# Interface mutations in a minibinder against a DUF3219 family protein

The target was a DUF3219 family protein from Bacillales.

Target sequence: MDQTIIINDMEINAFNVQVGSTRKNGVTRITLSFDFEVTHAAYHDVTTLLYKNDFRVKVPEKNLEFPAAISSYSTSVVNLYEPGAVGNFNLELTEKE

Starting binder sequence: GPKEIDAYLDKMKGESKLSLKAQLEFDYFIGYARKAQEKFPKEKAKGKGLNDKSQKKLLRKNIKLLKKLVKKNNLNKADVKIFKKIIKEMEKGL

Predicted structure:
């Protein structure tokens, strides 16, 4: 089941979306974990965005909006010379401050 | 060749335990390398692909870029070792 997640100005069609929280020193922070596919054509734009590692995240279906950074990151495939392949990304974002 | 390099990169990414910083650096490199590939005119080679000269030129450019990323970033020793192995394998394709 897909949901739209907006990271800065980029709309992502995400699935396996899980909202949770973590607590450190009495402060509760939102966590957001999800999977998404990245085409060859979009790969550079996505990896450039993630490299910033400083985001404003919106999840419209859940009325969530918060500043975030990456707490966990993985990808399943690298295809330097195969333009038809897709990358599978798993991303966990944690609320900043 | 290019297919062998892609297979090697995919294997190293899957088998290596890169830190978060190194994973971001590696995928940033891949994004730039893919974009640089789009700038080579298809008509330079007879048929539908890059000729051998253009393929090696692209490989040299990608090797230089990866070396720069490793030098500019304060990566830990384990991450640097993995990137050096990747660079060495890419250099075999020249």
């Amino acid at each position: 089941m897909d949901q739209t997640i907006i990271i800065n100005d980029m709309e992502i069609n995400a699935f396996n979306v899980q909202v949770g929280s973590t607590r450190k020193n009495g402060v509760t922070r939102i966590t957001l974990s999800f999977d998404f596919e990245v085409t060859h054509a979009a790969y550079h734009d996505v990896t450039t965005l993630l490299y910033k590692n400083d985001f404003r995240v919106k999840v419209p279906e859940k009325n969530l909006e918060f500043p975030a950074a990456i707490s966990s990151y993985s990808t399943s495939v690298v295809n330097l010379y195969e333009p038809g392949a897709v990358g599978n990304f798993n991303l966990e974002l944690t609320e900043k401050e | 060749g290019p297919k062998e390099i892609d297979a090697y990169l995919d294997k190293m990414k899957g088998e290596s335990k890169l830190s978060l910083k190194a994973q971001l650096e590696f995928d940033y490199f891949i994004g730039y390398a893919r974009k640089a590939q789009e700038k080579f005119p298809k008509e330079k080679a007879k048929g539908k692909g890059l000729n051998d000269k253009s393929q090696k030129k692209l490989l040299r450019k990608n090797i230089k870029l990866l070396k720069k990323l490793v030098k500019k970033n304060n990566l830990n020793k384990a991450d640097v070792k993995i990137f050096k192995k990747i660079i060495k394998e890419m250099e075999k394709g020249l």

All structures and effects on binding described here came from computation rather than measurement.

## The target loop around Leu80 and Tyr81

The first mutant changed Leu58 to Trp in binder helix 3, where the leucine rested against target Tyr81. Relative to the starting design, the initial baseline, the mutation was predicted to be neutral for binding and was not retained. The larger ring reached target Leu80 as well, but losses elsewhere, including the contact of binder Asp6 with Tyr81, may have offset this.

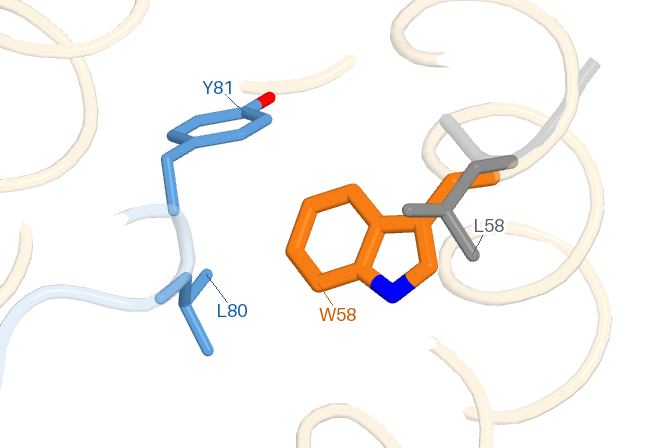
Leu58 to Trp beside target Leu80 and Tyr81, with the old side chain in gray, the new one in orange and target residues in blue. Dashes in these pictures mark polar contacts in a single prediction; the text goes by what most predictions agree on, which may be fewer bonds.

Asp10 to Pro in helix 1 was paired with Arg34 to Lys in helix 2. Asp10 had touched target Val77 and hydrogen-bonded to the Val78 backbone, while Arg34 had met target His40, Tyr43, Asn79 and Leu80. The mutant brought no predicted gain or loss, and the baseline stood. Proline kept only the Val77 contact. Lysine preserved a hydrogen bond to the Asn79 backbone and added one to His40, so it probably covered much of arginine's role.

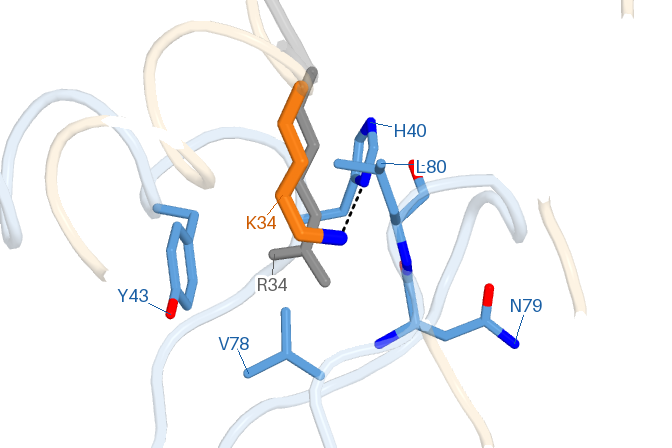
Arg34 to Lys among target His40, Tyr43, Asn79 and Leu80.

## The central face of binder helix 2

Leu9 to Glu was combined with Gly31 to Tyr. Leu9, in helix 1, had leaned on target Leu80, and Gly31 had only grazed target Tyr43, His44 and Thr47. Together they made for a far worse predicted binder and were dropped. No reliable bound structure emerged. Tyrosine may have been too large for the space beside the target helix, or glutamate too polar for Leu80, but the effects were not separated.

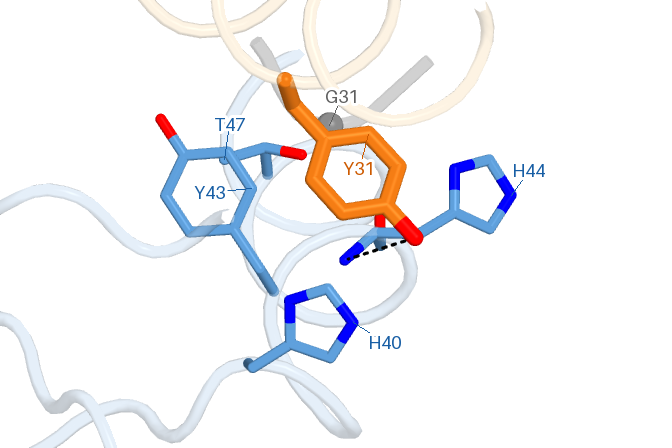
Gly31 to Tyr facing target His40, Tyr43, His44 and Thr47.

Leu24 to Met altered a side chain that lay among target Leu50, Ile70 and Tyr73. Were it adopted, the target would be expected to be held far more weakly, so leucine stayed. The binder could no longer be placed with confidence. Since both residues are hydrophobic, the site seemed to depend on leucine's compact, branched shape.

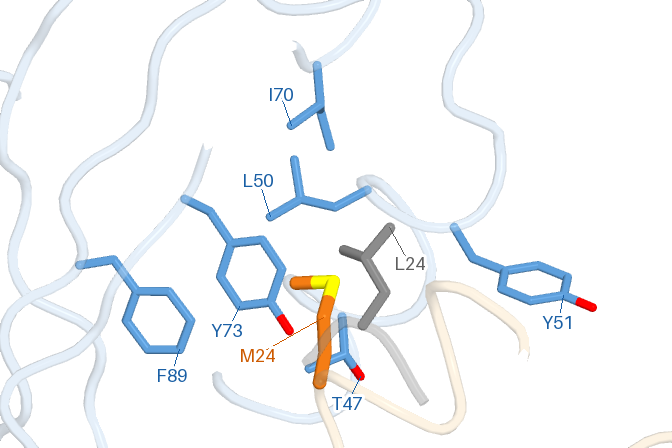
Leu24 to Met among target Leu50, Tyr51, Ile70 and Tyr73.

Leu9 to Gln and Tyr28 to Thr replaced, respectively, the leucine against target Leu80 and a ring lying on target Thr48 and Tyr51. The binder bearing both fell far below the baseline in predicted binding and was discarded. Its position on the target was uncertain. Either the polar glutamine or the loss of the broad aromatic surface could have been responsible.

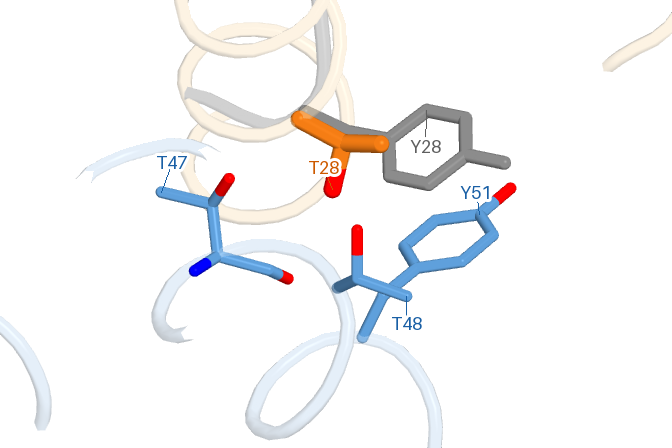
Tyr28 to Thr near target Thr47, Thr48 and Tyr51, with the mutant overlaid on the earlier design's pose.

## Binder residues near target Val78

Leu9 to Ile was made alongside Ile30 to Ala. Leu9 had contacted target Leu80, and Ile30 had contacted target Tyr43 and Val78. With this pair, predicted affinity stayed about where it was, and neither was kept. Ile9 now met Val78, Ala30 retained Tyr43, and binder Phe29 reached Leu80. This redistribution may have compensated for the smaller side chain at position 30.

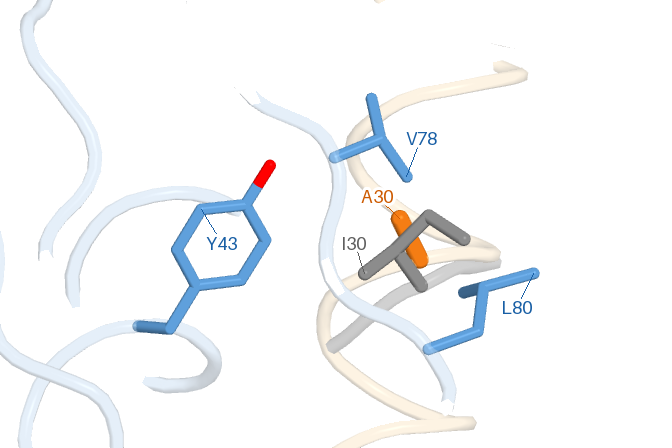
Ile30 to Ala beside target Tyr43, Val78 and Leu80.

Asp10 to Phe replaced the acidic residue that touched target Val77 and hydrogen-bonded to the Val78 backbone. The mutation was predicted to benefit binding and entered the baseline. The binder shifted, and the ring lay along target Val78, Asn79, Leu80 and Tyr81. Binder Ile30 and Gly31 gained backbone hydrogen bonds to target Tyr81 and His44, respectively, while binder Pro2 and Asp6 lost some loop contacts. Covering the loop's hydrophobic side chains probably outweighed those losses.

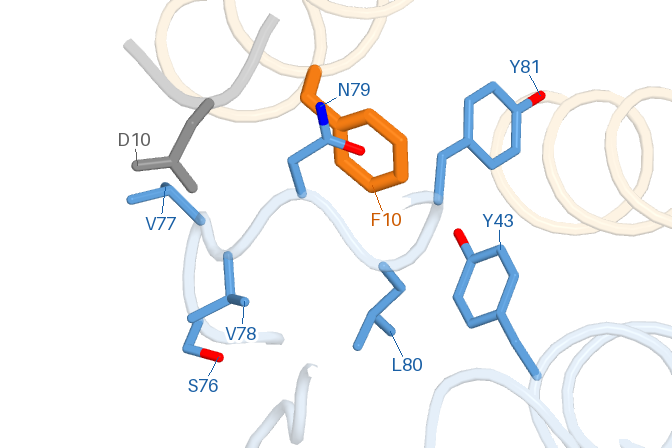
Asp10 to Phe with target Tyr43 and the stretch from Ser76 to Tyr81.

## The target helix and the adjacent strand

Tyr32 to Asn changed a helix 2 residue that lay against target His44 and bonded to it through the binder backbone. The mutant offered no computed advantage or penalty and was set aside. Asparagine gave up the packing but hydrogen-bonded to His44, suggesting that a ring was dispensable here.

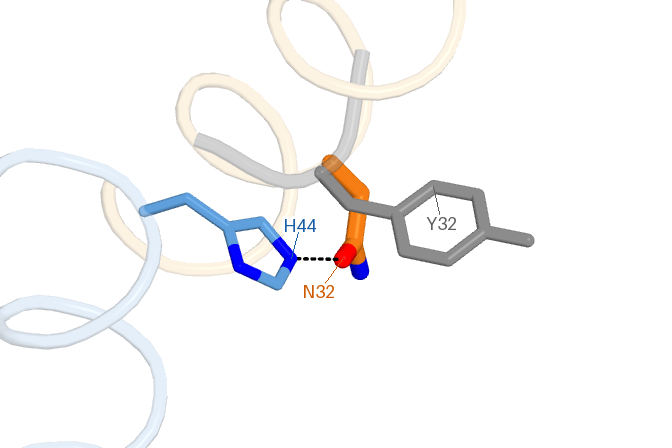
Tyr32 to Asn next to target His44.

Leu20 to Pro and Tyr28 to Trp both fell in helix 2, where Leu20 had touched target Ile70 and Tyr73, and Tyr28 had covered target Thr48 and Tyr51. The pair made for a much poorer modelled binder and was rejected. Pro20 had no consistent contact, Trp28 kept only Tyr51, and binder Asp27 lost its hold on target Thr47. Proline may have disturbed the helix, or tryptophan may have fitted poorly.

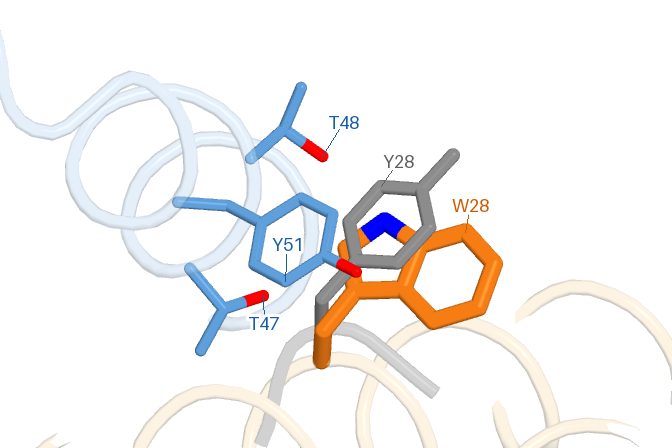
Tyr28 to Trp beside target Thr47, Thr48 and Tyr51.

Asp27 to Tyr replaced a residue that hydrogen-bonded to target Tyr43 and Tyr73 and, through its backbone, to Thr47. If it were adopted, the predicted hold on the target would be far weaker, so aspartate remained. No dependable complex was obtained. A bulky phenol probably could not reproduce the short carboxylate's bridge between the target tyrosines.

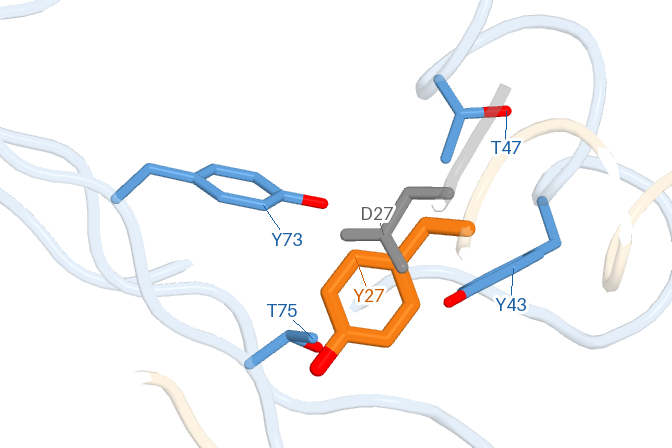
Asp27 to Tyr among target Tyr43, Thr47, Tyr73 and Thr75.

Leu9 to Ile was next paired with Leu20 to Tyr. In this baseline Leu9 had no persistent target contact, whereas Leu20 met target Ile70 and Tyr73. The mutant underperformed the baseline in predicted binding and was dropped. Ile9 stayed disengaged and Tyr20 additionally reached target Ser71, but binder Asp27 and Tyr32 lost their backbone hydrogen bonds to the target helix. The larger ring may have displaced helix 2, although it was not tested alone.

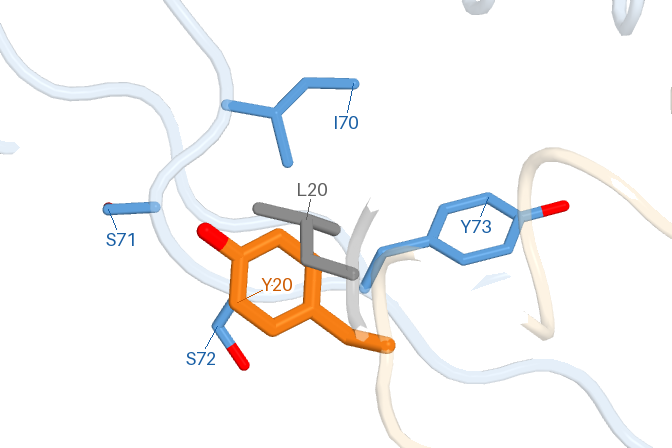
Leu20 to Tyr against target Ile70, Ser71, Ser72 and Tyr73.

## The two ends of the interface

Ala7 to His was combined with Arg34 to Asp. Ala7, in helix 1, had only brushed target Asn79, while Arg34 had hydrogen-bonded to target His40 and rested on it and Tyr81. Computed affinity remained roughly level, and the baseline was unchanged. His7 found no stable partner, and binder Phe10 lost much of its loop packing. Asp34 still bonded to His40, but the contacts did not explain why the losses cost so little.

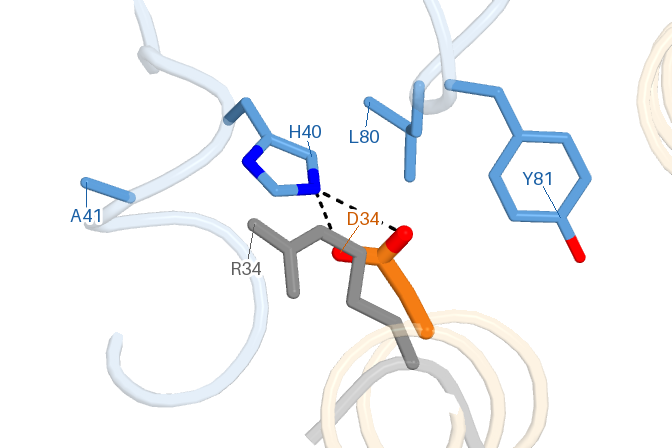
Arg34 to Asp near target His40, Ala41, Leu80 and Tyr81.

Leu20 to Ile moved the branch point of the side chain touching target Ile70 and Tyr73. It was predicted to be neutral for binding and was not carried forward. Isoleucine only skimmed the target from Ile70 to Tyr73, which suggested that close packing at position 20 was not essential.

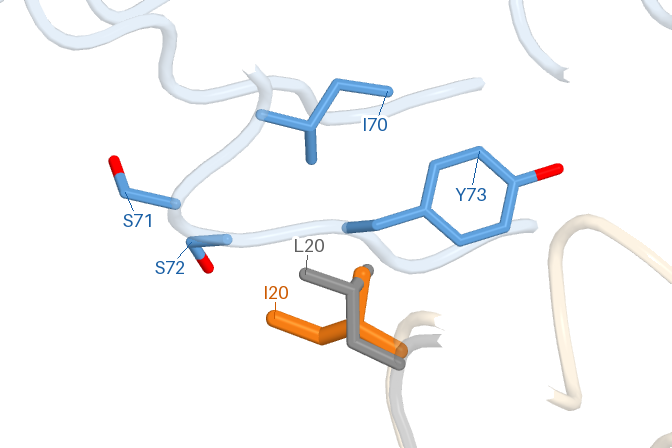
Leu20 to Ile alongside target residues Ile70 to Tyr73.

Ala7 to Arg put a long, positive side chain where alanine had grazed target Asn79. The mutant showed neither gain nor loss in predicted binding and was left aside. Arginine made no lasting contact, although the binder shifted. Binder Lys3 gained a salt bridge to target Glu82, while binder Asp27 lost its hydrogen bond to target Tyr43. Such exchanges may have cancelled out.

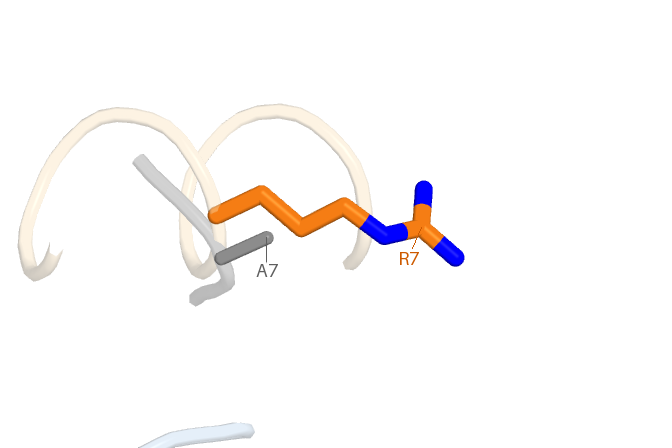
Ala7 to Arg with the old binder overlaid on the new pose and no target residue near enough to draw.

## Binder helix 2 along the target helix

Leu24 to Phe was joined with Ala33 to Arg. Leu24 had sat among target Leu50, Asn53, Ile70 and Tyr73, and Ala33 had scarcely reached target Tyr81. They made for a far weaker predicted binder and were discarded. The bound arrangement could not be assigned reliably. Crowding by phenylalanine would agree with the earlier sensitivity to methionine at position 24, but a contribution from arginine could not be excluded.

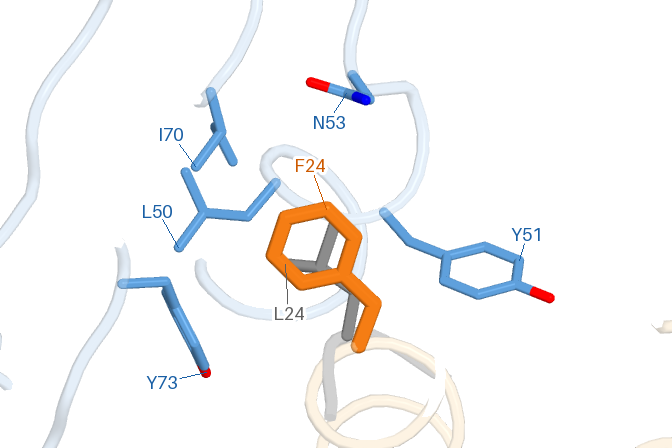
Leu24 to Phe among target Leu50, Tyr51, Asn53, Ile70 and Tyr73.

Gly31 to Ser added a small polar side chain where the binder backbone hydrogen-bonded to target His44. The target was expected to be held about equally tightly, so glycine stayed. Serine touched target Tyr43, His44 and Thr47 and hydrogen-bonded to His44 and Thr47. Binder Tyr32 and Asp27 lost their backbone bonds to those same residues, so the new bonds apparently just replaced old ones.

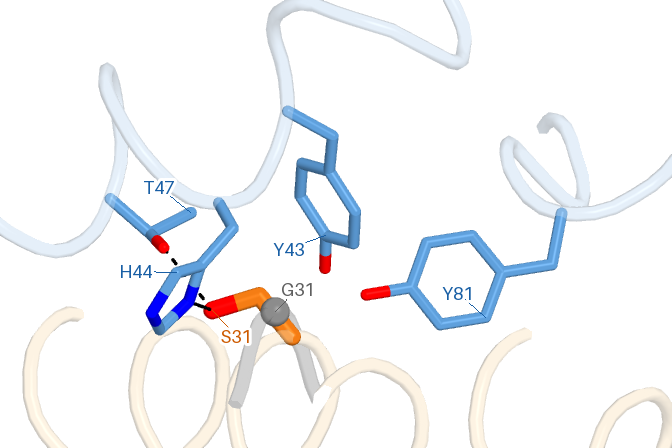
Gly31 to Ser facing target Tyr43, His44, Thr47 and Tyr81.

## Target Tyr51 and Tyr81

Glu25 to Met changed a helix 2 residue that, in this baseline, made only glancing contact with target Tyr51. The binder bearing it far outperformed the baseline in predicted binding and replaced it. Methionine settled against Tyr51, as did binder Leu24 and binder Asn73 from helix 3. A flexible nonpolar side chain probably suited the aromatic ring better than a carboxylate and helped its neighbours close around it.

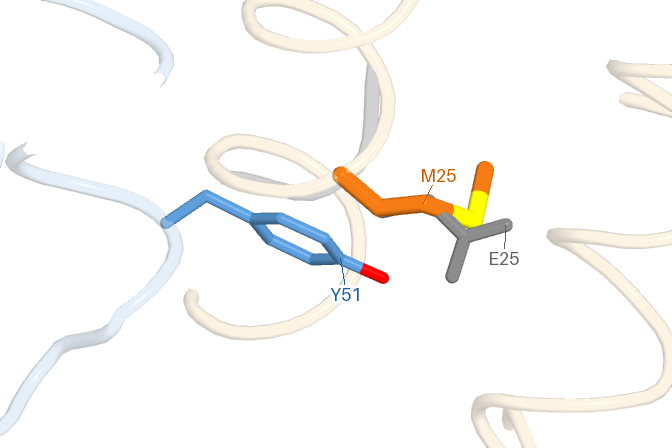
Glu25 to Met beside target Tyr51.

Asp6 to Phe in helix 1 was paired with Arg34 to Met in helix 2. Both original residues had touched target Tyr81, and Arg34 had also touched target His40. With these mutations, predicted affinity rose, and both were kept. Phe6 lay against Tyr81, while Met34 retained arginine's contacts and added target Tyr43 and Leu80. Exchanging charges for nonpolar groups probably extended the hydrophobic patch around binder Phe10, although neither mutation could be credited alone.

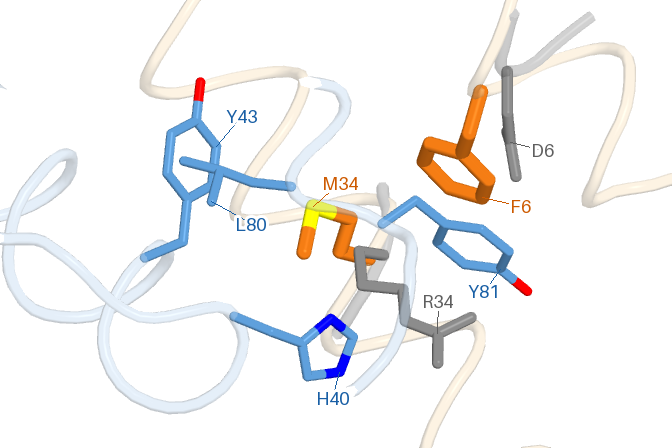
Arg34 to Met and Asp6 to Phe with target His40, Tyr43, Leu80 and Tyr81.

## The interface as a whole

The best design carried Asp6 to Phe, Asp10 to Phe, Glu25 to Met and Arg34 to Met. It was predicted to bind far better than the starting design, and its interface was modelled with confidence.

Final binder sequence: GPKEIFAYLFKMKGESKLSLKAQLMFDYFIGYAMKAQEKFPKEKAKGKGLNDKSQKKLLRKNIKLLKKLVKKNNLNKADVKIFKKIIKEMEKGL

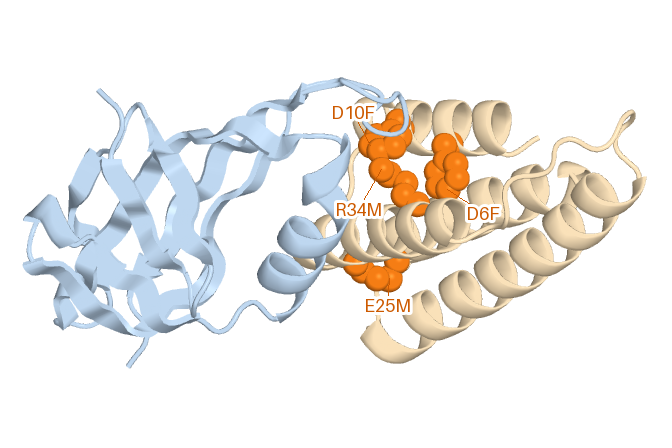
The final complex, with the target in pale blue, the binder in pale orange and side chains that differ from the start as orange spheres.

The predictions favored nonpolar side chains against two regions of the target. At target Tyr51, they preferred methionine at binder position 25, flanked by Leu24 and Tyr28. At the target loop bearing Leu80 and Tyr81, they preferred phenylalanine at binder position 10, joined by Phe6 and Met34 as a pair. Between these regions, they favored keeping binder Asp27, whose short polar side chain linked target Tyr43 and Tyr73, and a small residue, glycine or serine, at position 31. Binder positions 7 and 32 tolerated the replacements tried, and position 20 accepted leucine or isoleucine.

The predictions most clearly argued against methionine at binder position 24 and tyrosine at 27. Phenylalanine at 24, proline or tyrosine at 20, threonine or tryptophan at 28, tyrosine at 31, arginine at 33, and glutamate or glutamine at 9 also warranted caution, though each appeared only in a double mutant. Added bulk or extra contacts did not suffice: the favored binder covered the target's exposed hydrophobic residues while preserving the close fit of helix 2.